Substitutions in a minibinder against glycine cleavage system protein H

The target is bacterial glycine cleavage system protein H.

Target sequence: MAKHESAWKTMLNFYKAERAEEKAPMMYQDVWLKTKSHQRLILGLTDSAKAELTTVTAIDWPSVGTELAAGDPLVTLHGATTKKVVTTPFSGTVTAVNADLNTNPSPITTNVQKDNWLVKLRAQ

Starting binder sequence: SEEELEVLWVSITETKDGEKWVNVIVKLEDGHLAFLFLSSKDIGESLGESDEYDPDKPFEVSLIHKNVRYTVKKDEDGNYSVRQRPLN

Predicted structure:
Amino acid sequence: MAKHESAWKTMLNFYKAERAEEKAPMMYQDVWLKTKSHQRLILGLTDSAKAELTTVTAIDWPSVGTELAAGDPLVTLHGATTKKVVTTPFSGTVTAVNADLNTNPSPITTNVQKDNWLVKLRAQ
Amino acid sequence: SEEELEVLWVSITETKDGEKWVNVIVKLEDGHLAFLFLSSKDIGESLGESDEYDPDKPFEVSLIHKNVRYTVKKDEDGNYSVRQRPLN
Repeated sequence: MAKHESAWKTMLNFYKAERAEEKAPMMYQDVWLKTKSHQRLILGLTDSAKAELTTVTAIDWPSVGTELAAGDPLVTLHGATTKKVVTTPFSGTVTAVNADLNTNPSPITTNVQKDNWLVKLRAQ
Repeated sequence: SEEELEVLWVSITETKDGEKWVNVIVKLEDGHLAFLFLSSKDIGESLGESDEYDPDKPFEVSLIHKNVRYTVKKDEDGNYSVRQRPLN
């Protein structure tokens, strides 16, 4: 009986947590993050960090396969007169970068938050 | 000495094969974050219980991450706490 109720409650909480991450991911400093199975993380630029930007002309990306330590540069955003270093709050190995923003960074100032994902990490 | 860490996020995820994982994000003293993972199998083995331990039930288990020992506790009210100590 208690296990039945616990399993139901666990399933409901799993559904709620997944939906919450889709709509309102955890935010820390300049990044939002989403957790995925198998120790995967997606890190992206928050709307508050986006609001600090002017035109972005280039992004410095980490290489796929690079091991990052917490506090290391995740990406560097280059604007006309300024640059912004976005650091990673987690240690992990880079598994992907946003190919669309790699090809053309200018939409980063107008994209909705979920489209401003930056880097996928495998957390250590 | 043991230190209690601020727990920023907890989620339970499930693999395609149905294994449940407890994911805990804690804030470290330097402002960096640690991402701690506990499978229902790891919890069950640590407690001497079933390989399919229900993570909705209370538990208290330890794990080592980057040379730090973390103790993750879920109490009877469903509240999480995390403590750390250096590995010695």

All structures, and all judgments of whether a substitution strengthens, weakens or preserves binding, are computed rather than measured.

Our calculations indicate that Asp56→Lys in the starting binder is neutral toward complex formation. In this binder loop, aspartate only grazes target Thr10, and lysine, in a shifted pose, only grazes target Glu18. Neither charge appears to find a firm partner, and the starting sequence remains the working design.

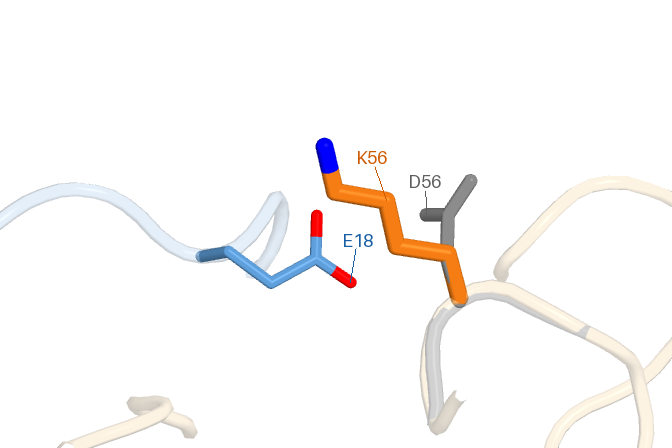
Asp56→Lys near target Glu18, with the old binder laid onto the new pose, the old side chain gray, the new one orange and the target residue blue. Only one of the repeated predictions is pictured each time, with dashes for its possible hydrogen bonds; a bond that most other predictions lack is treated as absent in the text.

Phe35→Leu, in the binder's third strand, seems to help predicted binding. Phenylalanine lies against target Thr35, Leu41, Phe90 and Ala123, whereas leucine keeps Leu41 and Phe90. The pose shifts, and target Thr35 gains a hydrogen bond from binder Ser11 and contact with binder Asn23. The smaller hydrophobic side chain may let neighboring strands settle against the target. Leu35 is carried forward.

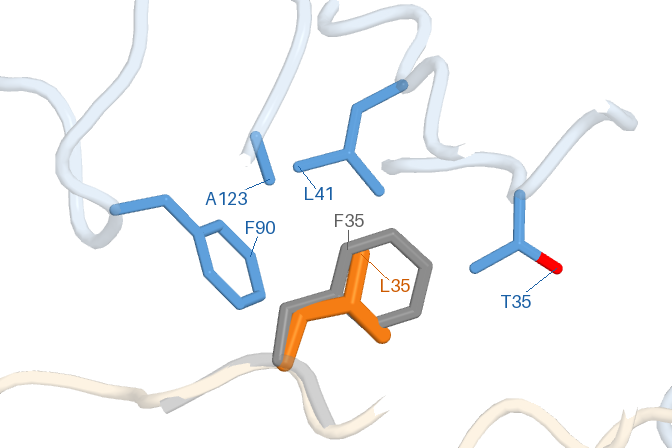
Phe35→Leu among target Thr35, Leu41, Phe90 and Ala123, with the old binder laid onto the new pose.

With Trp21→Phe, computed binding comes out stronger than for the working design. Neither ring, on the binder's second strand, makes lasting contact with the target, although binder His32 now meets target Gly71. The local contacts do not explain the improvement. Phe21 is retained.

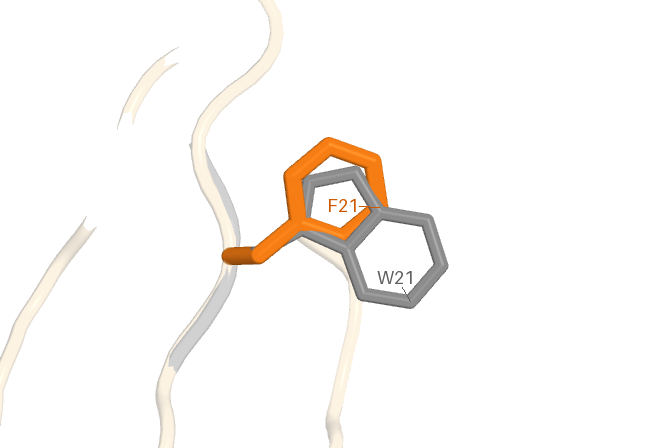
Trp21→Phe overlaid in the new pose, with no target residue close enough to draw.

Upon Trp9→Tyr, the complex is predicted to form about as readily as before. Tryptophan in the binder's first strand rests on target Glu21 and Met26. Tyrosine keeps the Met26 contact and hydrogen-bonds to the Glu21 backbone, while binder Ile25 reaches target Leu33. These gains may offset the smaller ring surface. The working design keeps Trp9.

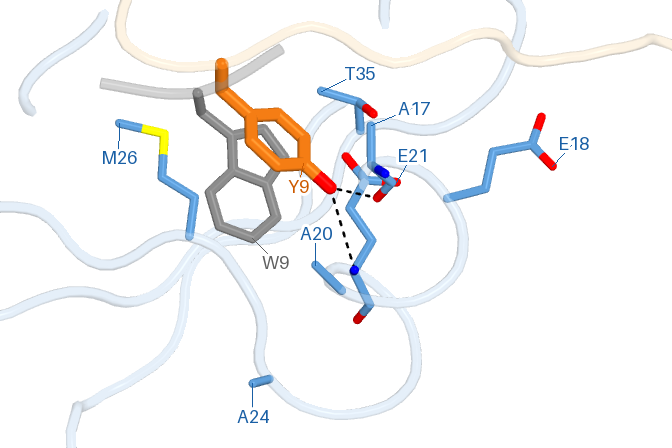
Trp9→Tyr with nearby target residues, including Glu21, Ala24 and Met26.

The binder bearing Leu33→Lys is predicted to underperform the working design by a wide margin. Leucine, in the third strand, nestles against target Tyr28, Pro89 and Phe90 and shares a main-chain hydrogen bond with Pro89. The mutant cannot be placed reliably on the target, plausibly because burying a charged amine among these rings is costly. Binder Leu33 stays.

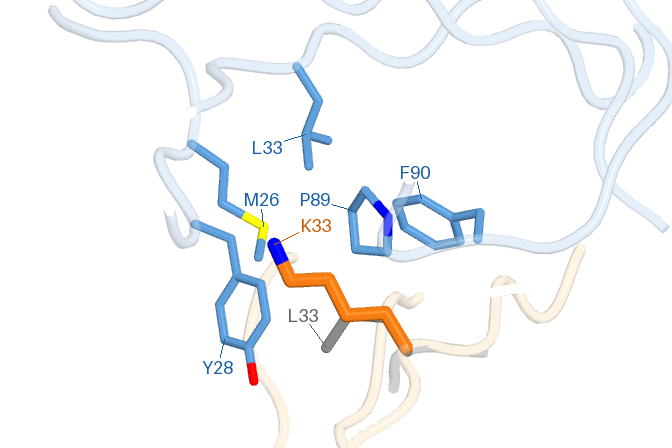
Leu33→Lys laid onto the earlier pose, beside target Met26, Tyr28, Leu33, Pro89 and Phe90.

The Leu33→Phe substitution severely compromises predicted affinity. No dependable binding geometry emerges to replace leucine's fit against target Tyr28, Pro89 and Phe90. Since phenylalanine is also nonpolar, the site probably selects for size and shape as well as hydrophobicity. The working design is unchanged.

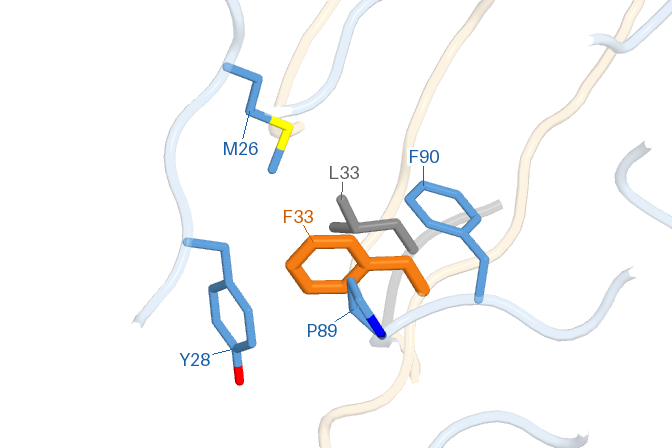
Leu33→Phe with target Met26, Tyr28, Pro89 and Phe90.

Our calculations indicate that the reversion Leu35→Phe disfavors complex formation. In the working design, leucine contacts target Gln39, Phe90 and Ala123; phenylalanine keeps these and adds target Thr35 and Leu41. Touching more of the target therefore need not help, and the rigid ring may simply fit less comfortably. Leu35 is kept, having been favored with either tryptophan or phenylalanine at binder position 21.

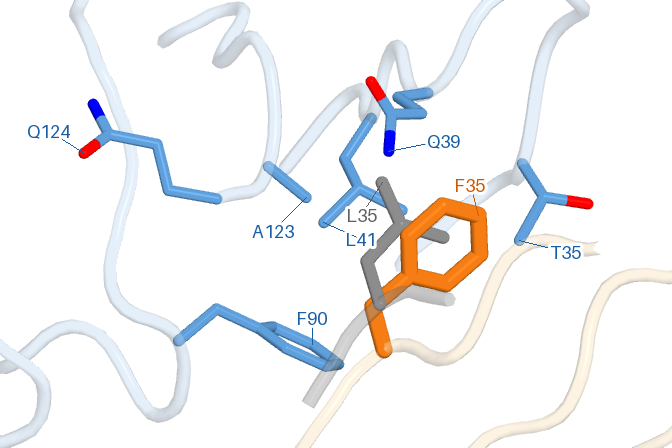
Leu35→Phe among target Thr35, Gln39, Leu41, Phe90, Ala123 and Gln124.

Asp77→Val seems binding-neutral in the model. Neither residue in this binder loop engages the target consistently. The pose shifts and binder His32 loses its contact with target Gly71 at no evident cost, which suggests that this contact matters little. The substitution is not adopted.

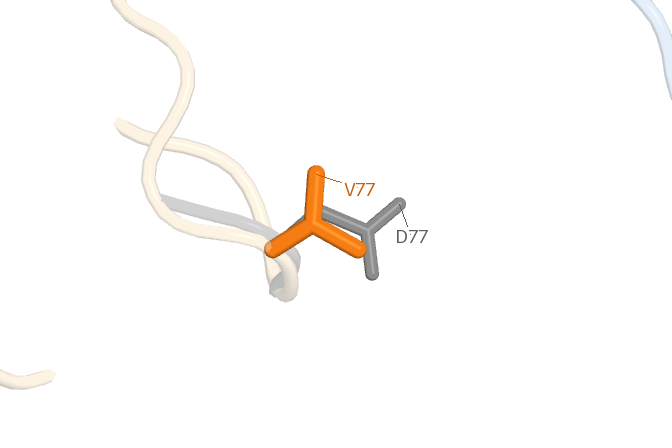
Asp77→Val overlaid in the new pose, with no target residue near enough to show.

With Asp77→Ala, predicted binding comes out about equal to that of the working design. Alanine, like aspartate, has no persistent partner on the target. Acidic, branched and small side chains thus all seem acceptable at this loop position, and binder Asp77 remains.

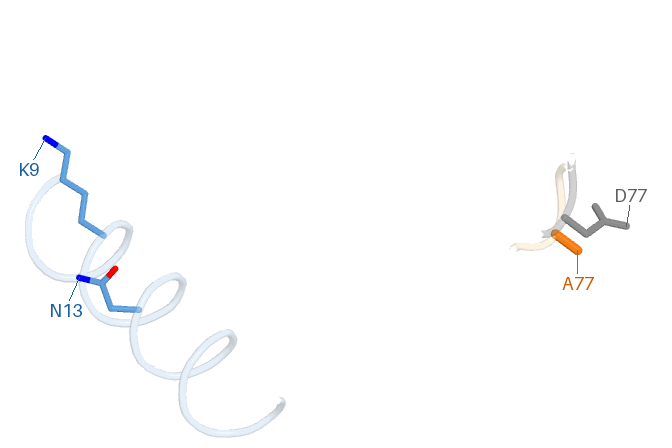
Asp77→Ala with target Lys9 and Asn13.

Upon Ser11→Asp, the complex is expected to form more readily. Both residues hydrogen-bond to target Thr35 from the binder's first strand. Elsewhere, binder Trp9 gains contact with target Lys23, and binder His32 parts from target Gly71. A carboxylate may accept a stronger hydrogen bond than a hydroxyl does, and its charge may suit the nearby lysine. Asp11 enters the working design.

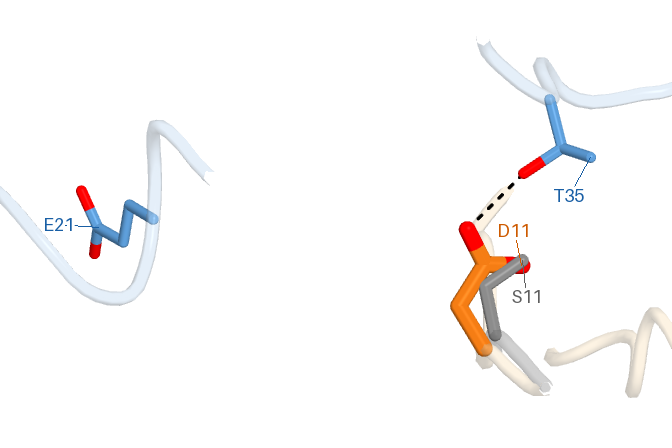
Ser11→Asp beside target Glu21 and Thr35.

The binder bearing His65→Leu performs like the working design in the calculations. Histidine, in the fourth strand, hydrogen-bonds to the backbone of the target's terminal Gln124, which leucine merely brushes. Binder Leu35 gains contact with target Leu41, while binder Trp9 loses target Lys23. A hydrogen bond at a chain end may be worth little if water competes for it. His65 is retained.

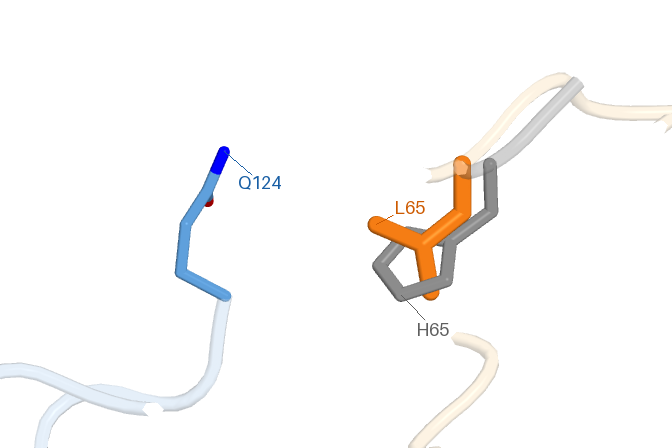
His65→Leu beside target Gln124.

The Ile25→Leu substitution sharply reduces predicted affinity. Isoleucine in the binder's second strand sits against target Met26 and Phe90, whereas the mutant has no well-defined placement on the target. The two residues are isomers, so shape is the likely cause: branching at the β-carbon suits a strand and may present the side chain as this hydrophobic patch requires. Ile25 stays.

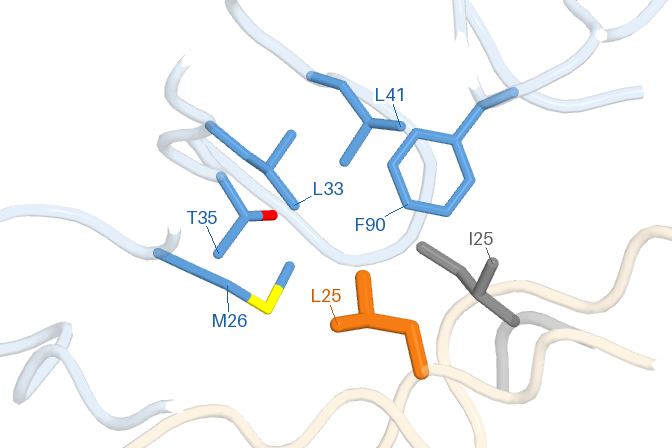
Ile25→Leu among target Met26, Leu33, Thr35, Leu41 and Phe90.

Our calculations indicate that Phe37→Glu favors complex formation. Phenylalanine in the binder's third strand leans on target His38 and Gln39. Glutamate preserves these contacts, extends them to target Ser37 and hydrogen-bonds to the backbone of His38 and Gln39. This target loop probably offers amide groups that a carboxylate can satisfy and a phenyl ring cannot. In addition, binder Asp11 forms a salt bridge with target Lys23, and target Ser37 gains a hydrogen bond with binder Thr13 and contact with binder Phe21. Glu37 is carried forward.

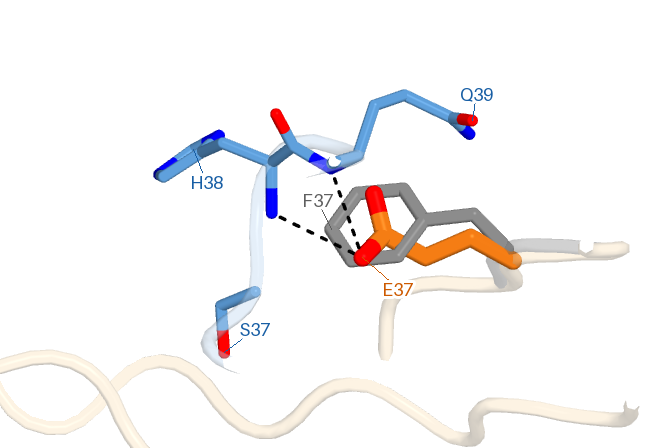
Phe37→Glu at target Ser37, His38 and Gln39, with the old binder laid onto the new pose.

Phe21→Ser appears to leave predicted binding about the same. Binder Phe21 now lies against target Ser37 and His38, and serine gives up that contact. Binder Thr15 meets His38 instead, while binder Glu37 no longer rests against target Gln39. The ring seems dispensable, so the earlier gain at this position may have come from removing tryptophan's bulk. The working design keeps Phe21.

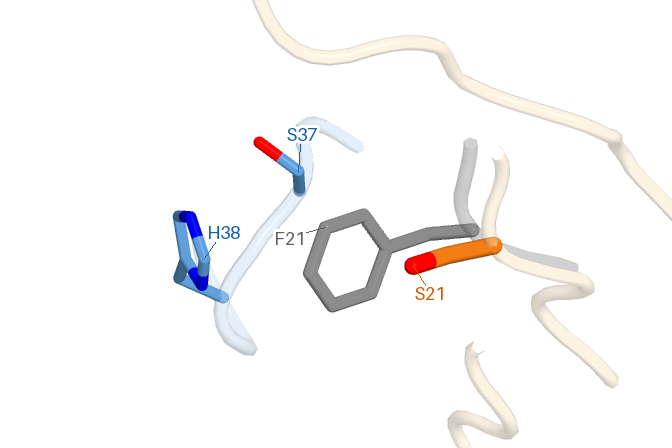
Phe21→Ser with target Ser37 and His38.

With Ile12→Pro, modelled binding comes out weaker than for the working design. Isoleucine only skims target Lys23, and proline makes no sustained contact. The pose shifts: binder Asn23 gains a hydrogen bond to the backbone of target Lys36, but binder Thr13 loses its bond to target Ser37, and binder Phe21 leaves target His38. Proline lacks an amide hydrogen and may distort the first strand, displacing its neighbors. The mutant is set aside.

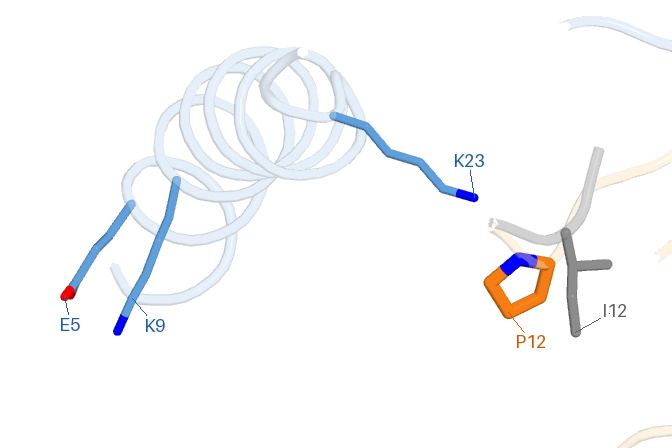
Ile12→Pro with target Glu5, Lys9 and Lys23.

Upon Leu33→Tyr, the complex is predicted to form far less readily. Tyrosine retains leucine's contacts with target Tyr28, Pro89 and Phe90, including the main-chain hydrogen bond, and also reaches target Met26. However, target Tyr28 loses its contact with binder Leu8 and its hydrogen bond to the backbone of binder Gly31, and the salt bridge from binder Asp11 to target Lys23 disappears. The larger ring seems to be accommodated at the expense of the surrounding interface. Binder Leu33 is kept.

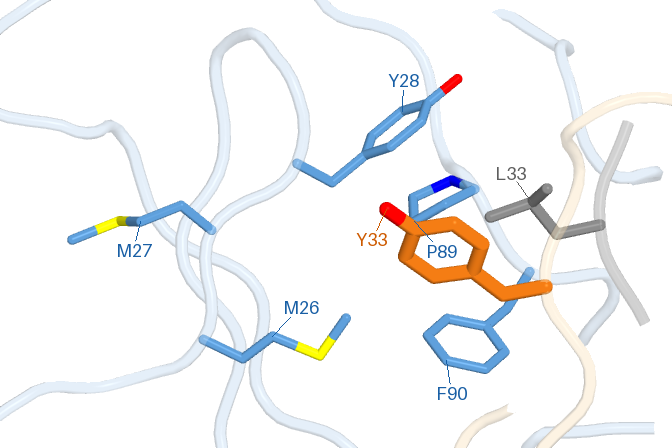
Leu33→Tyr among target Met26, Met27, Tyr28, Pro89 and Phe90.

The best design of the series carries Ser11→Asp + Trp21→Phe + Phe35→Leu + Phe37→Glu. It is predicted to bind far better than the starting binder, and its interface is modelled with confidence.

Final binder sequence: SEEELEVLWVDITETKDGEKFVNVIVKLEDGHLALLELSSKDIGESLGESDEYDPDKPFEVSLIHKNVRYTVKKDEDGNYSVRQRPLN

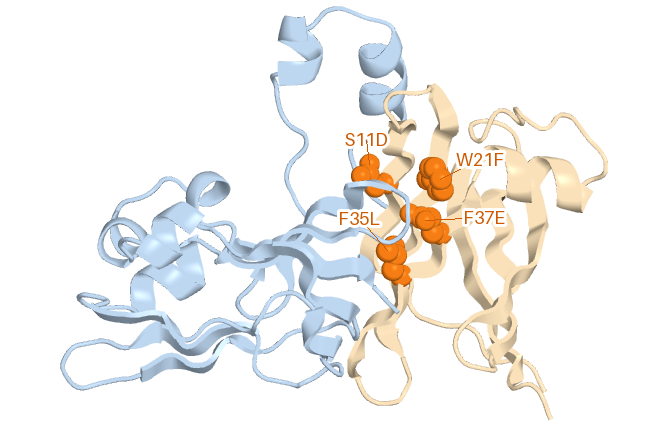
The whole final complex, with the target pale blue, the binder pale orange and the side chains that differ from the start shown as orange spheres.

The predictions favor a binder that covers the target's hydrophobic patch around Met26, Tyr28, Leu41, Pro89 and Phe90 with closely fitted aliphatic side chains: isoleucine at binder position 25 and leucine at positions 33 and 35. Binder Leu8 and Trp9 extend this cover over target Met26, with tyrosine an acceptable aromatic at position 9. The backbones of binder Gly31 and Leu33 add hydrogen bonds to target Tyr28 and Pro89, respectively.

Around this core, the predictions favor acidic side chains with specific partners. Binder Asp11 engages target Thr35 and Lys23, and binder Glu37 engages the backbone of target His38 and Gln39, supported by binder Thr13 at target Ser37. Binder position 21 fares better with phenylalanine than with tryptophan and also accepts serine, while positions 56, 65 and 77 tolerate the substitutions tried. The changes to avoid in the binder, on these predictions, are lysine or an aromatic ring at position 33, leucine at position 25, phenylalanine at position 35 and proline at position 12 in the first strand.